Student: The binder covers a surface formed by two helices, the loop between them and a strand of a bacterial plasmid stabilization system protein.

The target is: MIVEFRKSFEKDLSKIKDETILQRIQKVIEEVENAENIGELSNIKKLKTDGDYYRIRVGDYRIGLKISDNIFVFIRALPRKDIYRYFP

The starting minibinder, 91 residues long, is: HLTEEEIIREFRRAVVEIIVETLRRNYRENPNPSLSEQISILQRINLLISIARRKFRNRVSSPEAEEALREAREIMEALERMMDALRRALQ

Predicted complex (target, then binder):
Amino acid sequence: MIVEFRKSFEKDLSKIKDETILQRIQKVIEEVENAENIGELSNIKKLKTDGDYYRIRVGDYRIGLKISDNIFVFIRALPRKDIYRYFP
Amino acid sequence: HLTEEEIIREFRRAVVEIIVETLRRNYRENPNPSLSEQISILQRINLLISIARRKFRNRVSSPEAEEALREAREIMEALERMMDALRRALQ
């Protein structure tokens, strides 16, 4: 799968202090890149909003994504309490 | 529109900027970070470089681009070794 990154995602990463969360996010990026289809990914769900928006659970954090064709766009990396307020 | 040379130069600059700005910001806010905090700073740098490498790899494919990718990978490997050493000191 092709991965792309929004500047908002990079900015969110600069605010994360927990090394374990950062390490797990890096592994998620690798898993998405190596996956042949969305079904190979664990902890991923489609949001109820309009559009092709998804989230991946990483402990107390959520990664917000947009998925079109074979392109995964990483948009946000926020605490659980914030992701559904500020994403999409 | 950017040439291949300009894209490669932009990437090398981005890697340096990630390191310098992340260190500068974090050490300004906390001049004496704990070992755990140091590991977090290095992991953040490593993650941001990995993202920059993926973005760059999608834009160019040439011997010069591959050299730039290797340079950044070597930096990431050095950061991993530093984090491992700090983790051992923490344990």

Tutor: That surface has a hydrophobic middle and a polar, often acidic rim, and the binder's second helix lies across it. All the structures and outcomes we discuss are computed predictions about this interface, not measurements.

Student: In that helix, binder Leu47 rests against target Leu13, Leu22, Ile25 and Gln26, and binder Ile51 against target Phe5, Phe9, Glu10 and Ile29. Is Leu47Gly/Ile51Val bad news for predicted binding?

Tutor: Yes, it is predicted to be very bad news. No reliable binding arrangement emerges. Both replacements remove hydrophobic bulk, and glycine may loosen the helix, but this candidate cannot separate their effects.

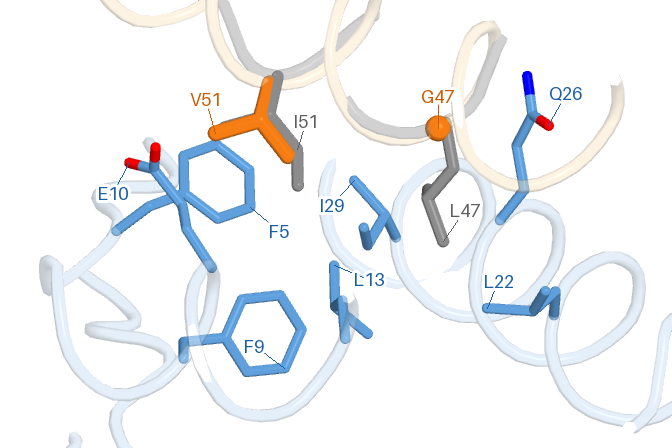
Leu47Gly/Ile51Val laid onto the reference pose, with old side chains gray, new ones orange, and target residues including Phe5, Leu13 and Leu22 blue. Here and below, any dashes link polar atoms that lie close in one sampled model; the discussion ignores those that don't recur across predictions.

Student: Binder Leu90, in the third helix, has no lasting contact with the target. What would you expect Leu90Met to do to binding?

Tutor: Probably nothing. Methionine does not engage the target either, which likely explains it, and we keep leucine.

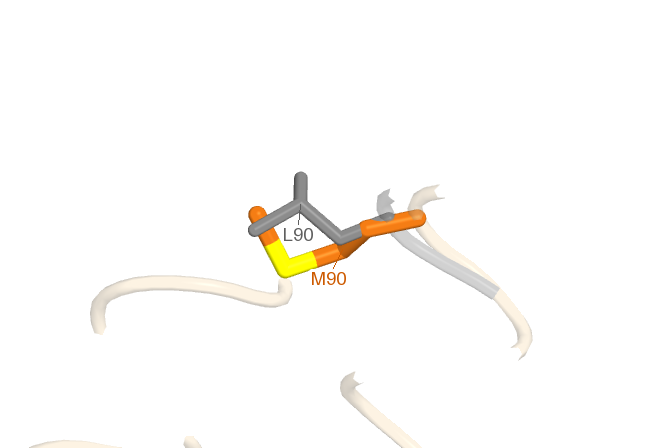
Leu90Met, with no target residue near enough to draw.

Student: Is weaker binding predicted for Ile51Thr, at the position facing target Phe5, Phe9, Glu10 and Ile29?

Tutor: No, comparable binding is predicted, so the start remains our reference, the best design so far. Threonine retains only Phe5, while binder Arg54 reaches target Val3 and binder Asn58 hydrogen-bonds to target Glu4, perhaps compensating.

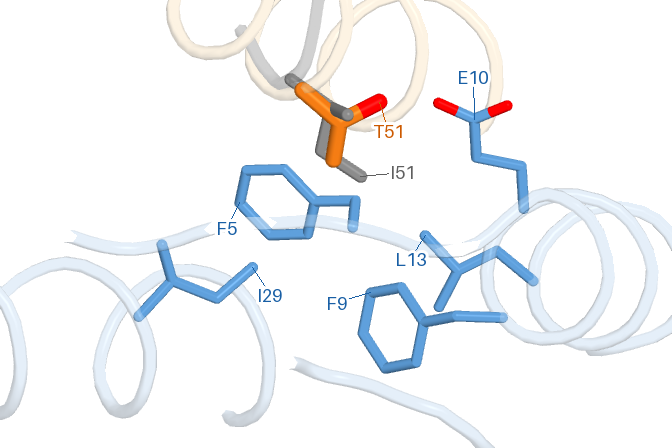
Ile51Thr with target Phe5, Phe9, Glu10, Leu13 and Ile29.

Student: Binder Ser40, early in the second helix, hydrogen-bonds to the backbone of target Lys17 and Glu19 and leans on Glu19. Is Ser40Gln bad news?

Tutor: Yes, predicted binding weakens. Glutamine touches only Lys17, and binder Leu48 loses its contacts too. The longer side chain seems to give up the hydrogen bonds without enough packing in return.

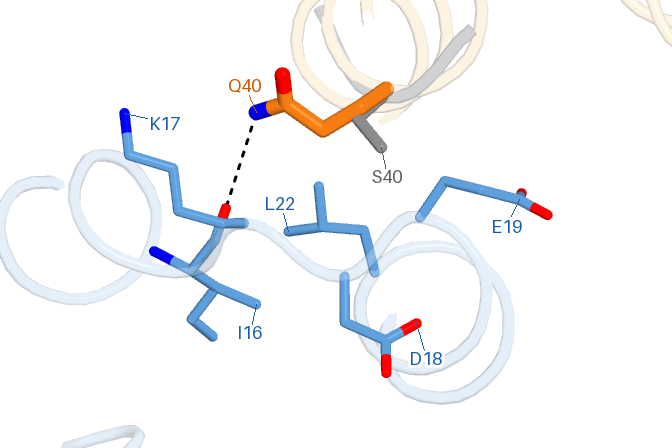
Ser40Gln with target Ile16 through Glu19, and Leu22.

Student: Binder Leu48 sits mid-helix against target Glu10 and Leu13. What do you expect from Leu48Pro?

Tutor: Probably little change, so leucine stays. Proline makes no consistent contact, and neighbouring contacts shift. Leu48 appears dispensable, though the contacts do not explain why a helix-breaking residue is tolerated.

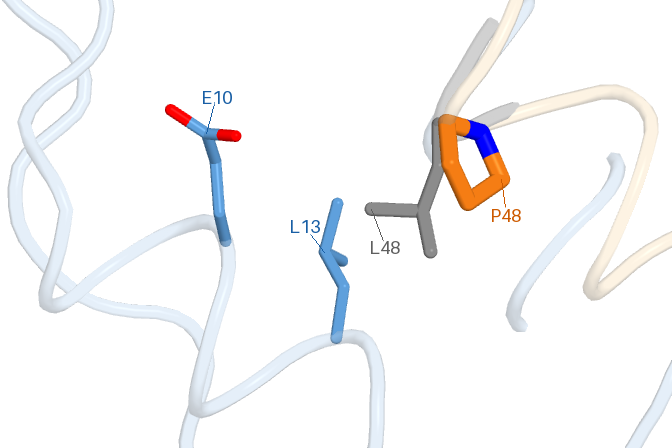
Leu48Pro with target Glu10 and Leu13.

Student: Binder Arg25, in the first helix, only grazes target Ser14. Is the Arg25Gln candidate expected to bind less well than the reference?

Tutor: No, better binding is expected, and this candidate becomes the reference. Glutamine has no persistent target contact, and binder Leu48 loses target Glu10, so the contacts leave the gain unexplained.

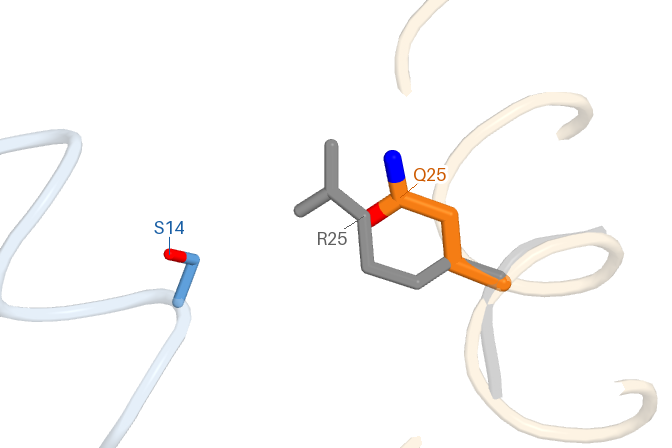
Arg25Gln with target Ser14.

Student: Binder Ser40 holds the target backbone at Lys17 and Glu19. Farther along the helix, binder Arg54 lies against target Phe5, Ile29 and Glu33, forming a salt bridge with Glu33. Is Ser40Tyr/Arg54Lys bad news?

Tutor: No, the prediction is good news, and both replacements join the reference. Tyrosine packs against target Lys17 and Glu19, while lysine keeps arginine's partners and adds target Val3. Broader packing may be the reason, but neither replacement can take the credit alone.

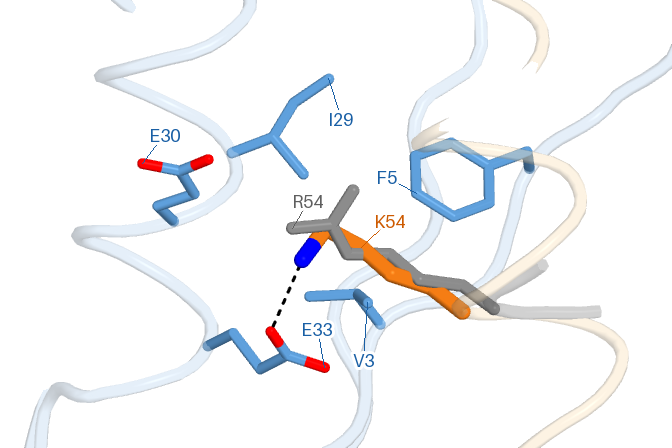
Arg54Lys with target Val3, Phe5, Ile29, Glu30 and Glu33.

Student: Binder Leu47 nestles among target Leu13, Leu22, Ile25 and Gln26, and binder Ser50, a turn away, just brushes Gln26. What would you expect Leu47Tyr/Ser50Tyr to do?

Tutor: It is expected to weaken binding greatly. The binder cannot be placed with confidence. Two large rings may overcrowd the interface, although either could be responsible.

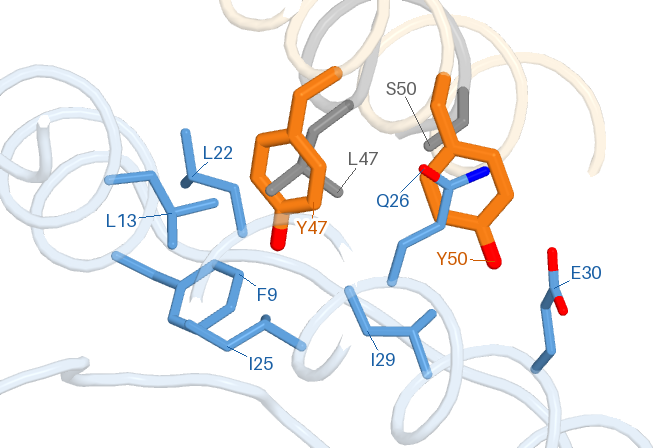
Leu47Tyr/Ser50Tyr with target residues including Leu13, Leu22, Ile25 and Gln26.

Student: Binder Gln43, in the second helix, touches target Glu19, Leu22 and Gln23 and hydrogen-bonds to target Gln26. Is weaker binding expected from Gln43Phe?

Tutor: Yes, far weaker binding is predicted. Phenylalanine keeps only Leu22 and Gln23. Binder Ile39 also loses target Glu19, and binder Leu47 loses target Ile25. This partly polar site seems to suit an amide, whose hydrogen bond the ring cannot replace.

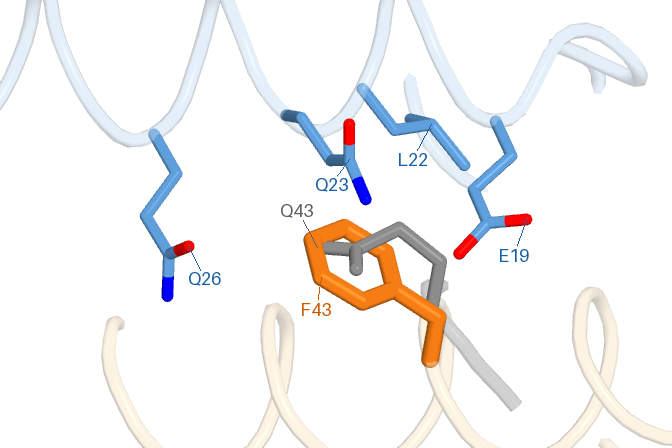
Gln43Phe with target Glu19, Leu22, Gln23 and Gln26.

Student: Binder Tyr40 now covers target Lys17 and Glu19. Is Tyr40Asp bad news?

Tutor: Yes, predicted binding falls sharply. Aspartate hydrogen-bonds to the Glu19 backbone, and binder Glu29 gains a salt bridge with target Lys17. Losing the ring's packing and placing a negative charge beside Glu19 probably outweigh both.

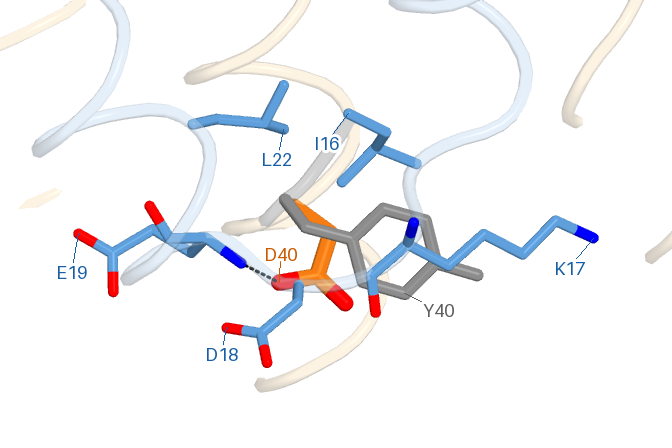
Tyr40Asp with target Ile16 through Glu19, and Leu22.

Student: In the reference, binder Ile51 meets target Phe5, Phe9 and Ile29. What do you expect from Ile51Val alone?

Tutor: Probably no real change, and isoleucine stays. Valine touches target Phe5 and Glu10, so a smaller branched residue seems sufficient, as with threonine. That points to glycine as the likely problem in Leu47Gly/Ile51Val, although the reference has since changed.

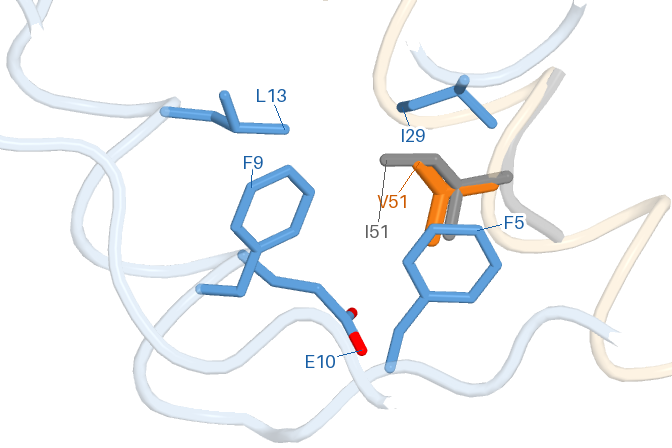
Ile51Val with target Phe5, Phe9, Glu10, Leu13 and Ile29.

Student: Binder Ile51 and Lys54 share target Phe5 and Ile29, and the lysine pairs with target Glu33. Is the Ile51Trp/Lys54His candidate predicted to bind less well?

Tutor: Yes, much weaker binding is predicted, with no trustworthy placement of the binder. Tryptophan may be too bulky, and the shorter, mostly neutral histidine is poorly suited to that salt bridge. Their individual effects are unknown.

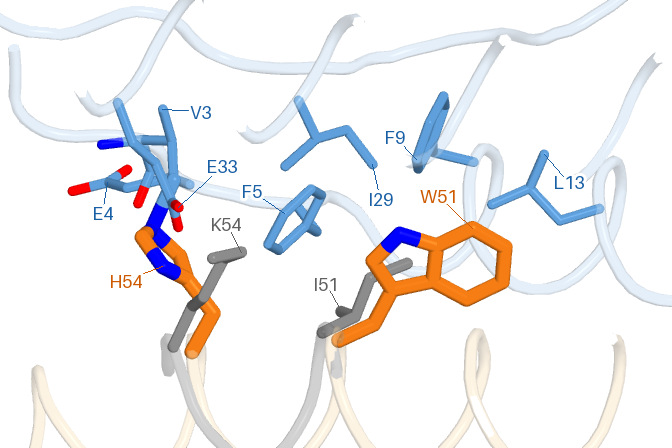
Ile51Trp/Lys54His with target residues including Val3, Phe5, Phe9, Ile29 and Glu33.

Student: Binder Arg44, in the second helix, hydrogen-bonds to the backbone of target Leu13, Ser14 and Ile16 and rests on Ser14. Is Arg44Ala bad news?

Tutor: No, it is predicted to be neither good nor bad, and the reference stands. Alanine scarcely reaches target Leu13 and Leu22. The binder loses its hold on target Val3, but its Glu29 pairs with target Lys17. Arginine's hydrogen bonds may bring little net benefit, since shielding a charge from water is costly.

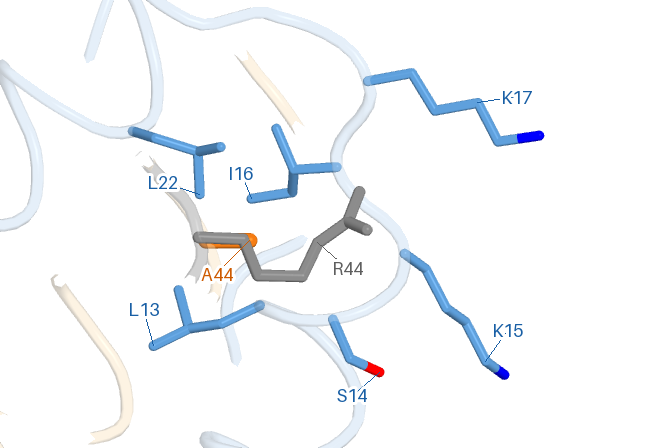
Arg44Ala with target Leu13 through Lys17, and Leu22.

Student: What would you expect from Arg44Leu, replacing the same backbone-bonding arginine?

Tutor: It is predicted to strengthen binding, and this candidate becomes the reference. Leucine settles against target Leu13, Ser14 and Leu22, although binder Leu47 loses target Ile25. Binder Glu29 again pairs with target Lys17, but it does so with alanine too, so hydrophobic packing is the likelier reason.

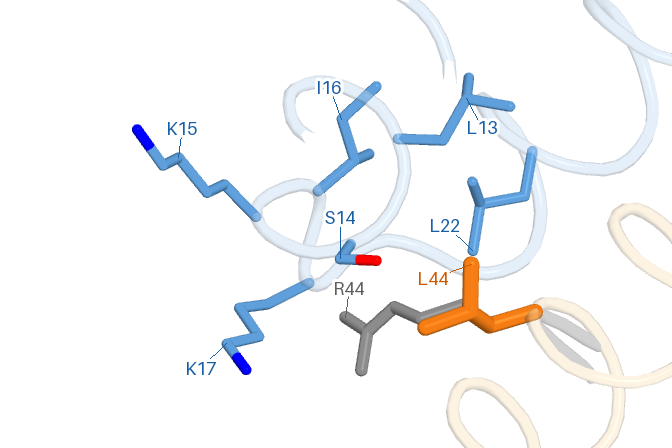
Arg44Leu with target Leu13 through Lys17, and Leu22.

Student: Binder Leu47 now contacts target Leu13, Leu22 and Gln26, and binder Ile51 contacts target Phe5, Phe9 and Ile29. Would weaker binding be expected from Leu47Ile/Ile51Lys?

Tutor: Yes, a large loss is predicted. The binder sits differently, and neither new residue keeps hold of the target. Lysine's charge probably suits that hydrophobic patch poorly, and isoleucine's different branching may also matter.

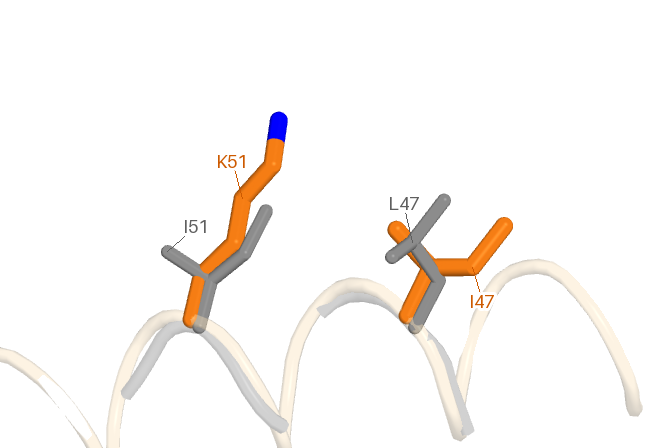
Leu47Ile/Ile51Lys with the reference binder laid onto the new pose and no target residue near enough to draw.

Student: Binder Glu29, in the first helix, forms that salt bridge with target Lys17. Is Glu29Gln bad news?

Tutor: No, predicted binding is about the same, so glutamate stays. Glutamine only skims Lys17, suggesting that the salt bridge adds little.

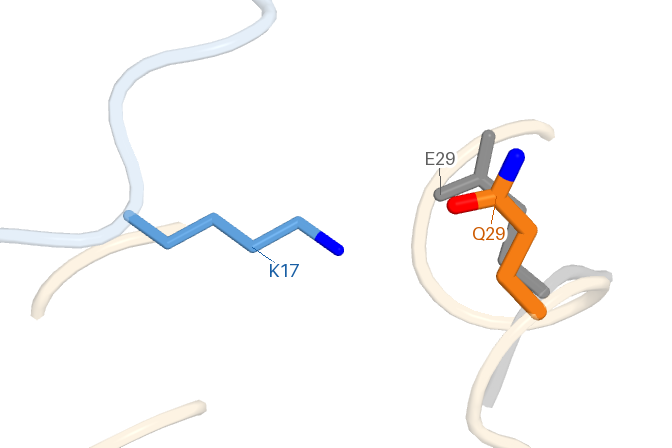
Glu29Gln with target Lys17.

Student: Which design is best overall?

Tutor: The one carrying Arg25Gln/Ser40Tyr/Arg44Leu/Arg54Lys. Its interface is modelled with confidence, and it is predicted to bind far better than the start.

Its sequence is: HLTEEEIIREFRRAVVEIIVETLRQNYRENPNPSLSEQIYILQLINLLISIARKKFRNRVSSPEAEEALREAREIMEALERMMDALRRALQ

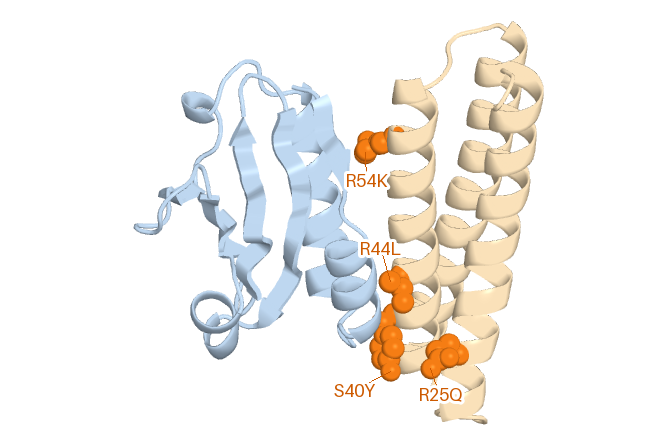
The whole complex, with the target pale blue, the binder pale orange, and side chains that differ from the start as orange spheres.

Student: What does this target want from a binder?

Tutor: The predictions favor a helix presenting medium-sized hydrophobic side chains: binder Leu44 and Leu47 against target Leu13 and Leu22, and binder Ile51 against target Phe5, Phe9 and Ile29, where valine or threonine also serves. At the rim, they favor binder Gln43 hydrogen-bonding to target Gln26, and the jointly introduced Tyr40 and Lys54, with the ring over target Lys17 and Glu19 and the positive charge beside target Glu30 and Glu33. Glutamine is preferred at binder position 25 for unclear reasons, while positions 29, 48 and 90 tolerate the replacements tried.

They disfavor aspartate or glutamine at binder position 40 and phenylalanine at 43. They also caution against removing or reshaping Leu47 and against great bulk or a charge at 51, though that advice rests on paired replacements.